The target is a DUF2835 domain-containing protein from Gammaproteobacteria.

Target sequence: MKAYTFSIYITYQNYLNYYNGAASTVQVVTDEGLRLQLPAARLRPFLSQIGIKGRFRLTVNSENRFHSLEKLA

Starting minibinder sequence: MLEHMRKVRKAIEYYVFDNDFKQVKRILRELILHPKEAYKAYKEAKKKHKEYVKMLSDEELKKYKEIMKYLEKKLKEAIKNQ

A model of the two together, with the target as the first chain:
Amino acid sequence: MKAYTFSIYITYQNYLNYYNGAASTVQVVTDEGLRLQLPAARLRPFLSQIGIKGRFRLTVNSENRFHSLEKLA
Amino acid sequence: MLEHMRKVRKAIEYYVFDNDFKQVKRILRELILHPKEAYKAYKEAKKKHKEYVKMLSDEELKKYKEIMKYLEKKLKEAIKNQ
């Protein structure tokens, strides 16, 4: 298992643009500087009236497939 | 084209993440009203999904493959029956 941590700050309107638009992913930059593409639908459980804001941990398996995404703060 | 791409993406997401085939069928009824444009949108969505599929779990990837095959079949049938 490999874990990455990162911050996300997306306004409510910008999330709707990702979710409802042609683009299907949101780019995040990990604390190590790695750029990852996450399916926008993966972030939907964390959406509030202000959008998506917080610290997250992504865990992937040894083949770099998704295992879990959790909000830390 | 953009509207058809949104519908294709939403149908895929309903199946892969929500296991909601009822919504897939609803969207498909709208897509087959203009099946040639919907098929073009399907192909464009497939191209854009190369990075998308890398971040799916094994189970989600299986569902993605299932819905992509289903959509292609239905859209090709709609074009042929036009």
């Amino acid at each position: 298992m490999k874990a990455y941590t990162f911050s996300i700050y997306i306004t409510y309107q910008n999330y709707l643009n990702y979710y409802n638009g042609a683009a299907s992913t949101v780019q995040v930059v990990t604390d190590e500087g790695l750029r990852l593409q996450l399916p926008a639908a993966r972030l939907r459980p964390f959406l509030s009236q202000i959008g998506i804001k917080g610290r997250f941990r992504l865990t992937v398996n040894s083949e770099n497939r998704f295992h879990s995404l959790e909000k830390l703060a | 084209m953009l509207e058809h791409m949104r519908k294709v993406r939403k149908a895929i997401e309903y199946y892969v993440f929500d296991n909601d085939f009822k919504q897939v069928k609803r969207i498909l009824r709208e897509l087959i009203l203009h099946p040639k444009e919907a098929y073009k949108a399907y192909k464009e969505a497939k191209k854009k999904h190369k990075e998308y599929v890398k971040m799916l779990s094994d189970e989600e990837l299986k569902k993605y493959k299932e819905i992509m095959k289903y959509l292609e079949k239905k859209l090709k049938e709609a074009i042929k029956n036009q």

All structures and binding outcomes described here are computed predictions rather than measurements.

## Variant 1

The binder substitutions R6N/S57Q are computed to be unfavorable relative to the starting design, which remains the parent. Binder R6, in helix 1, rests against target N20 and G21, while loop residue S57 only grazes target R42 and F66. The variant cannot be placed reliably on the target. Asparagine may be too short to replace the arginine contact, although S57Q could also contribute.

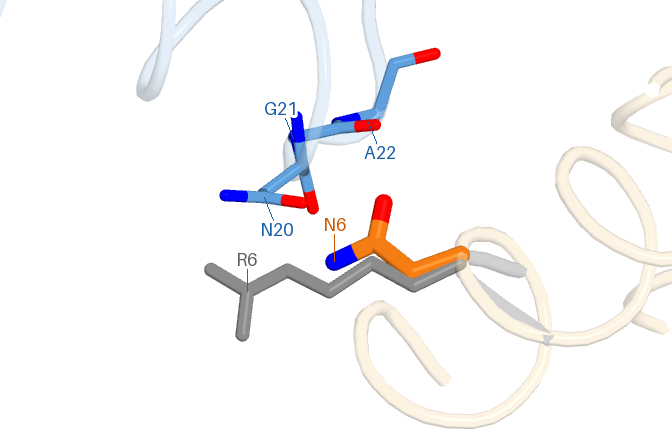
R6N laid onto the parent's pose near target N20, G21 and A22, with the old side chain gray, the new one orange and target residues blue. Only one of the repeated predictions is pictured each time, with dashes for its possible hydrogen bonds; some don't hold up in repeat predictions, and the text doesn't count them.

## Variant 2

R6D/F17I is also computed to be unfavorable and is discarded. In the parent, binder R6 meets target N20 and G21, and binder F17, farther along helix 1, covers target P39 and A41. No dependable binding mode emerges for the variant. Isoleucine is hydrophobic but lacks the flat ring that suits a proline surface, a possible cost alongside the charge reversal at position 6.

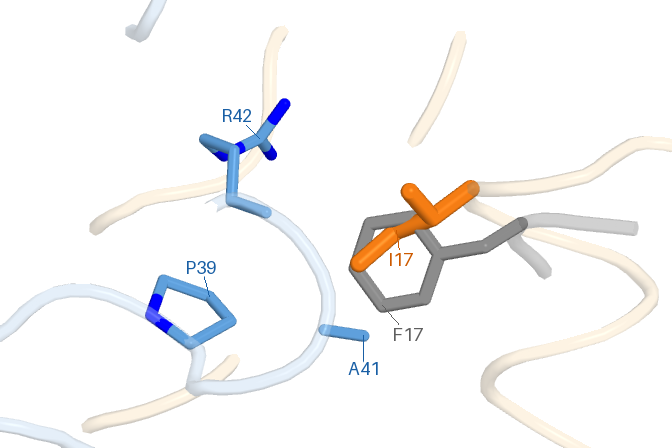
F17I beside target P39, A41 and R42.

## Variant 3

R9K/E13N is computed to be strongly favorable and becomes the parent. Binder R9 hydrogen-bonds to the backbone of target G21 and contacts S24; lysine keeps both interactions and adds a bond to the A23 backbone and contact with A22. Binder E13 only skims target Y19 and A41, whereas N13 settles against A41. Binder F17 also gains target R42, and binder M55 gains target L38. Together, the shorter side chains may let helix 1 seat more closely.

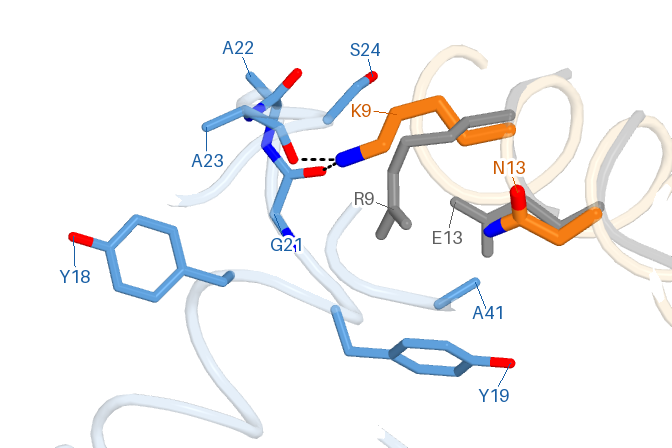
R9K/E13N with target Y18, Y19, G21 to S24 and A41.

## Variant 4

Y52A/K54R, in helix 3, is computed to be highly unfavorable, so the parent is retained. Binder Y52 lies across target S24 and P39, while binder K54 has only marginal contact with target N64 and R65. The variant's placement is uncertain. Removing the aromatic ring seems a likelier cause than exchanging one basic residue for another, but the two are not tested separately.

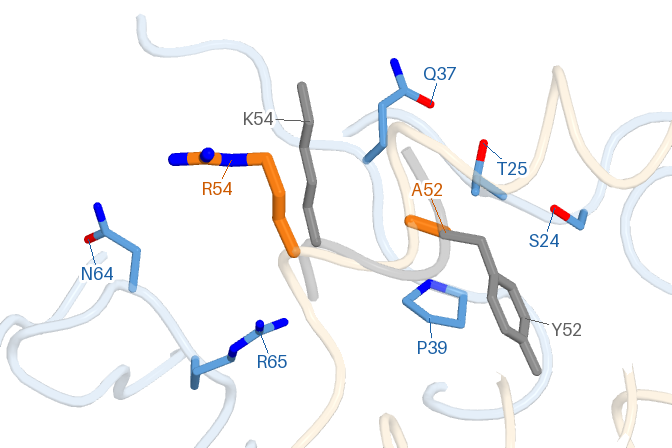
Y52A/K54R with target S24, T25, Q37, P39, N64 and R65.

## Variant 5

The pair V53Y/D58T is computed to be strongly unfavorable and is dropped. Binder D58, in helix 4, forms a salt bridge with target R65 but also sits near the like charge of target E63. Binder V53 just brushes target R65. The variant has no well-defined bound position. Threonine cannot form the salt bridge, and a bulky tyrosine may crowd the same region.

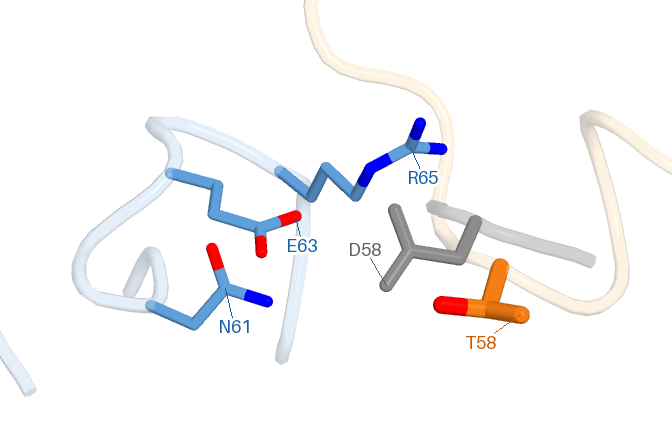
D58T near target N61, E63 and R65.

## Variant 6

N13D/R29K is computed to be essentially neutral, and the parent stands. Binder D13 rests on target A41 as the asparagine does, and position 29, in helix 2, makes no persistent target contact with either side chain. Binder R6 picks up contact with target G21 without evident benefit. The similar shapes of aspartate and asparagine may suffice for this simple packing role.

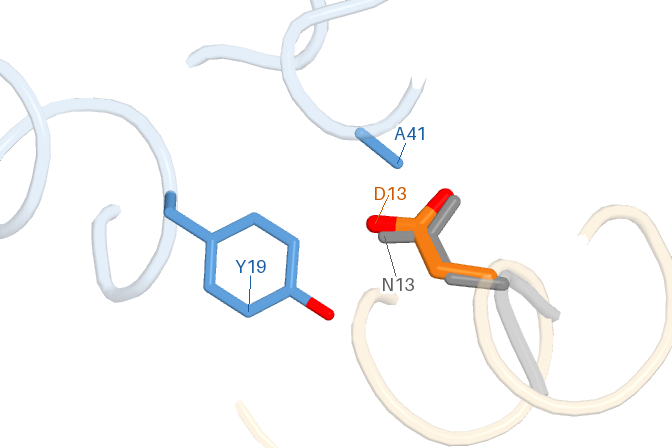
N13D beside target Y19 and A41.

## Variant 7

F17D/H49Y is computed to be very unfavorable and is not kept. In the parent, binder F17 spans target P39, A41 and R42, and binder H49, in helix 3, touches target S24. No reliable complex is predicted for the variant. Aspartate might seem a good partner for the arginine, but it offers little nonpolar surface to the proline and alanine. The larger ring at position 49 may add to the penalty.

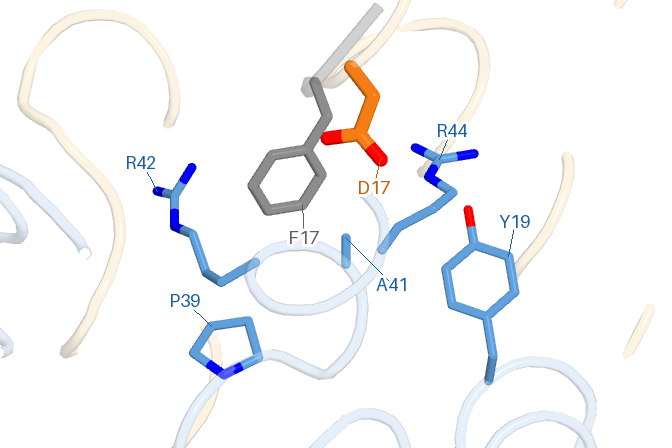
F17D among target Y19, P39, A41, R42 and R44.

## Variant 8

With L2R/D58N, the computed outcome is about unchanged, and the parent is kept. Binder L2 contacts target A22, whereas R2 finds no lasting partner. Binder N58 only skirts target N61, E63 and R65, giving up both the attraction to R65 and the repulsion from E63. These losses and gains may roughly cancel.

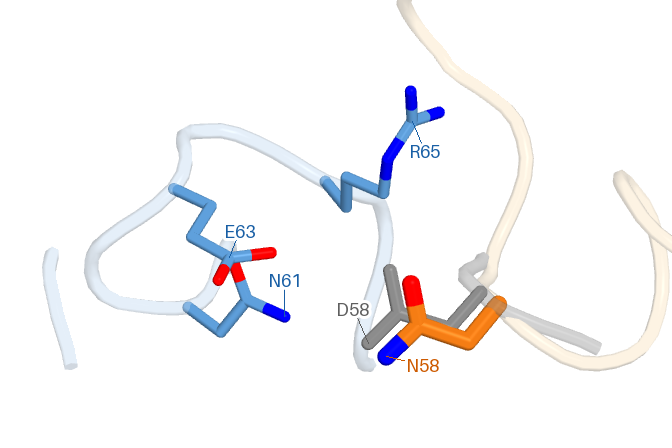
D58N near target N61, E63 and R65.

## Variant 9

E51Y/L56S is computed to be strongly unfavorable and is set aside. Binder E51, in helix 3, lies against target Q37, and loop residue L56 makes a main-chain hydrogen bond with the backbone of target F66. The variant does not dock convincingly. Serine could make the same bond, so any harm from it may involve lost hydrophobic bulk or a looser loop. Tyrosine may also fit poorly beside target Q37.

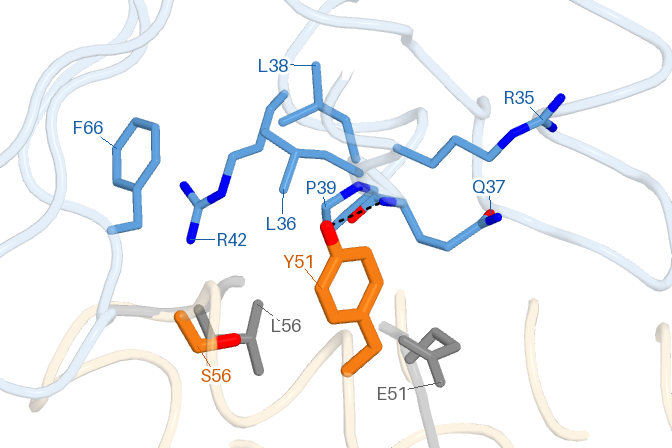
E51Y/L56S with target R35 to P39, R42 and F66.

## Variant 10

The helix 1 substitutions K10D/F17Y are computed to be highly unfavorable and are rejected. Binder K10 hardly reaches target N20, while binder F17 sits against target P39, A41 and R42. The variant's binding mode is unresolved. The added hydroxyl may be hard to accommodate at this patch, though the charge reversal at position 10 could also be responsible.

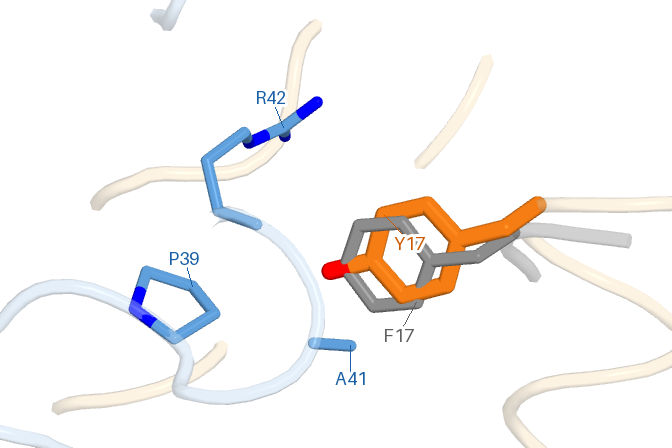
F17Y beside target P39, A41 and R42.

## Variant 11

Y15I/D58N is computed to be favorable, and both substitutions are carried forward. Neither tyrosine nor isoleucine at binder position 15, in helix 1, holds a target contact. Binder N58 again sheds the repulsion from target E63 along with the salt bridge to R65. Because D58N is neutral when paired with L2R, the difference could reflect retaining L2 or an indirect effect of I15. The contacts do not settle this.

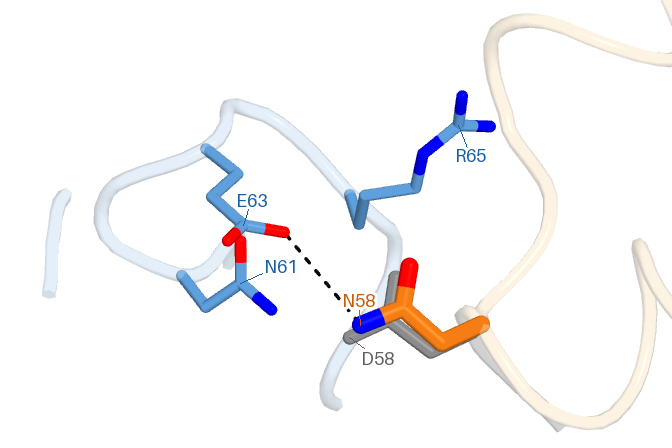
D58N alongside target N61, E63 and R65.

## Variant 12

Against the new parent, M55W/N58K is computed to be strongly unfavorable and is discarded. Binder M55, in helix 3, nestles against target L38, P39 and L58, and its backbone hydrogen-bonds to target R42. Tryptophan loses P39 but keeps the rest, adding target L36, V60 and a bond to the Q37 backbone. Binder S57 also gains target F66.

However, binder K48 and H49 both lose contact with target S24, suggesting that the large ring gains local contacts by displacing helix 3. Binder K58 also brings a positive charge near target R65, which may contribute.

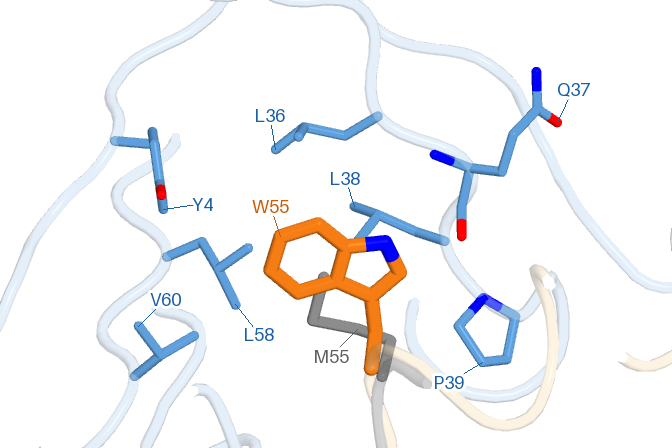
M55W among target Y4, L36 to P39, L58 and V60.

## Variant 13

R6S/L56F is computed to be very unfavorable, leaving the parent in place. Binder R6 lies along target N20 and hydrogen-bonds to its backbone, while binder L56 now makes only glancing contact with target P39, R42, R65 and F66. The variant finds no trustworthy orientation. Serine probably cannot match the arginine's reach, and phenylalanine may be too bulky for the loop position.

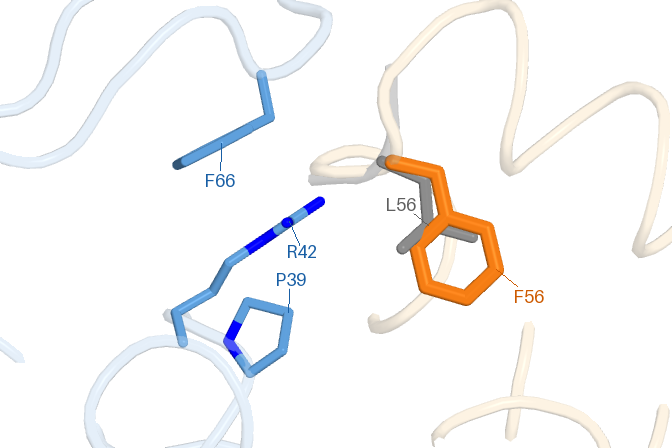
L56F near target P39, R42 and F66.

## Variant 14

L2P/N58A is computed to be unfavorable and is not adopted. Proline loses the contact of binder L2 with target A22, and binder A58 only grazes target R65. Binder K9 also loses its bond to the target Y18 backbone, and binder K48 and H49 disengage from target S24. Leucine may help steady the binder against this target loop, although an effect of N58A cannot be excluded.

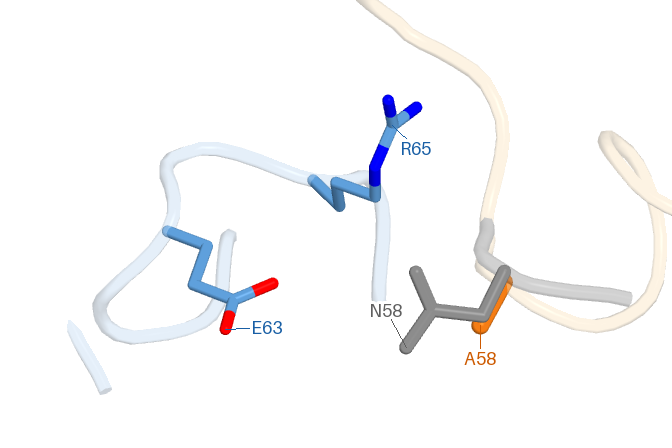
N58A near target E63 and R65.

## Variant 15

The combination L2Q/K9F is computed to be unfavorable, and the parent is retained. Binder K9 hydrogen-bonds to the backbone of target Y18, Y19, G21 and A23. The phenylalanine side chain has no donor and simply leans on G21. Binder Q2 loses target A22, and binder K48 and H49 again lose target S24. The missing hydrogen bonds are a plausible cause, possibly compounded by removal of the leucine.

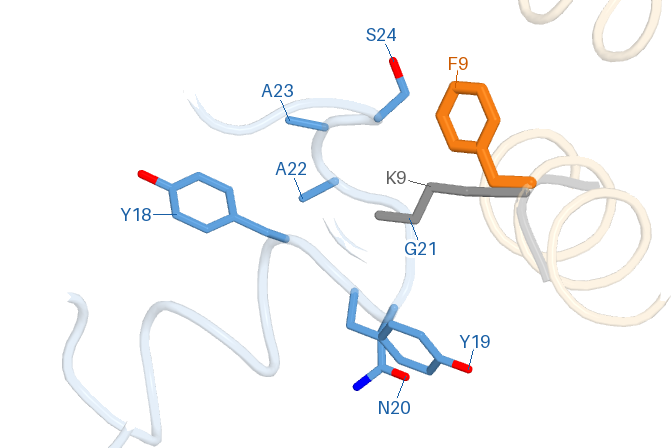
K9F against target Y18 through S24.

## Variant 16

K9N/K48A is computed to be strongly favorable and gives the new parent. Binder N9 hydrogen-bonds to the backbone of target G21 and A22 and touches S24. At binder position 48, a backbone bond to target S24 gives way to alanine packing against target A22 and A23. Binder N13 now rests on target Y19 and hydrogen-bonds to Y19 and S24.

The gain comes even though binder L2 loses target A22 and binder H49 and Y52 lose target S24. The smaller side chains may jointly let the target loop settle differently against helices 1 and 3.

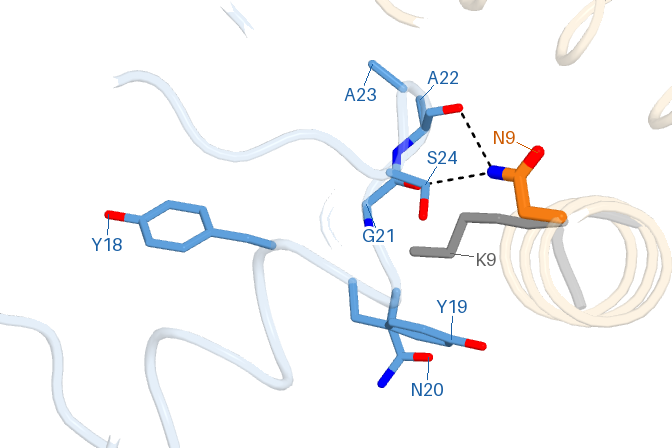
K9N against target Y18 through S24.

## Variant 17

N13D/Y52F is computed to be unfavorable and is dropped. Binder F52 preserves the tyrosine's contacts with target T25 and P39. Binder D13 keeps a hydrogen bond to target Y19 but loses the bond to S24 and the packing against Y19 and A41. Binder N9 also loses target S24, and binder F17 loses target R42. N13D is tolerated in variant 6, so the amide may matter only once it joins this hydrogen-bond network. Loss of the Y52 hydroxyl could also play a part.

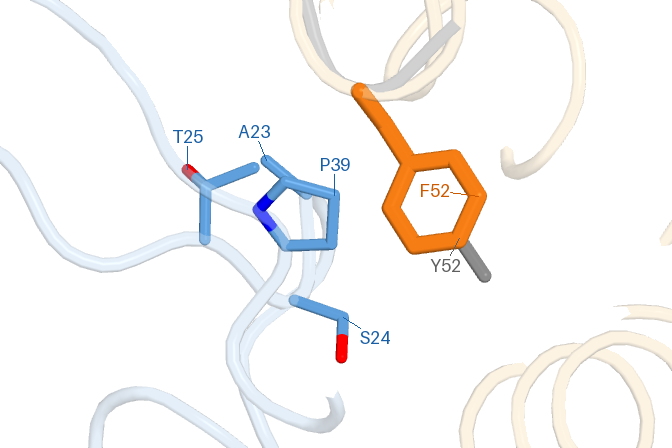
Y52F beside target A23, S24, T25 and P39.

## Variant 18

F17Y/L61A is computed to be highly unfavorable and is not carried forward. Binder F17 covers target P39, A41 and R42, whereas binder L61, in helix 4, scarcely meets target R65. As in variant 10, the bound arrangement is uncertain. The same result with a different accompanying substitution casts suspicion on the tyrosine hydroxyl, although L61A could disturb the binder's own packing.

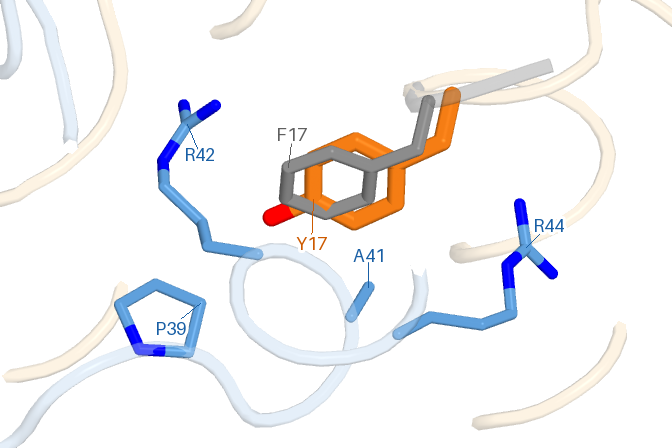
F17Y with target P39, A41, R42 and R44.

## Final design

The best design is variant 16, which is computed to be strongly favorable relative to the start and carries R9N/E13N/Y15I/K48A/D58N.

Final sequence: MLEHMRKVNKAINYIVFDNDFKQVKRILRELILHPKEAYKAYKEAKKAHKEYVKMLSNEELKKYKEIMKYLEKKLKEAIKNQ

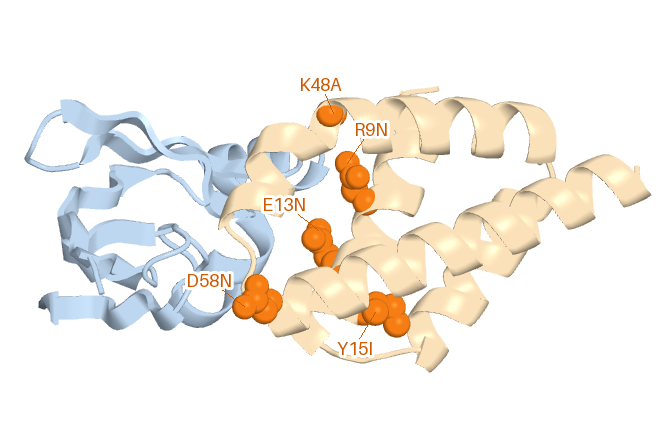
The final complex, with the target pale blue, the binder pale orange and side chains that differ from the start as orange spheres.

## What the target wants from a binder

The predictions favor compact side chains facing the target's Y19 to S24 segment. Binder N9 bonds to its backbone, N13 bonds to target Y19 and S24, and A48 fits against target A22 and A23. Binder M5 and the long R6 side chain flank these, on target A22 and N20 respectively.

Around target P39, the predictions favor nonpolar surfaces of a particular size: phenylalanine at binder position 17, an aromatic ring at 52 and flexible methionine at 55, with binder E51 against target Q37. The backbones of binder V53, M55 and L56 bond to target R65, R42 and F66, respectively, and binder E60 forms a salt bridge with target R42. Neutral asparagine is accommodated at binder position 58, near the opposite charges of target E63 and R65.

Because substitutions come in pairs, individual preferences remain inferences. The predictions argue against replacing binder F17, even with tyrosine, shortening R6, removing the ring at 52, or exchanging L56 for serine or phenylalanine. They also disfavor phenylalanine at 9, aspartate at 13 once its hydrogen-bond network has formed, and tryptophan at 55, whose added local contacts come with losses elsewhere in the interface.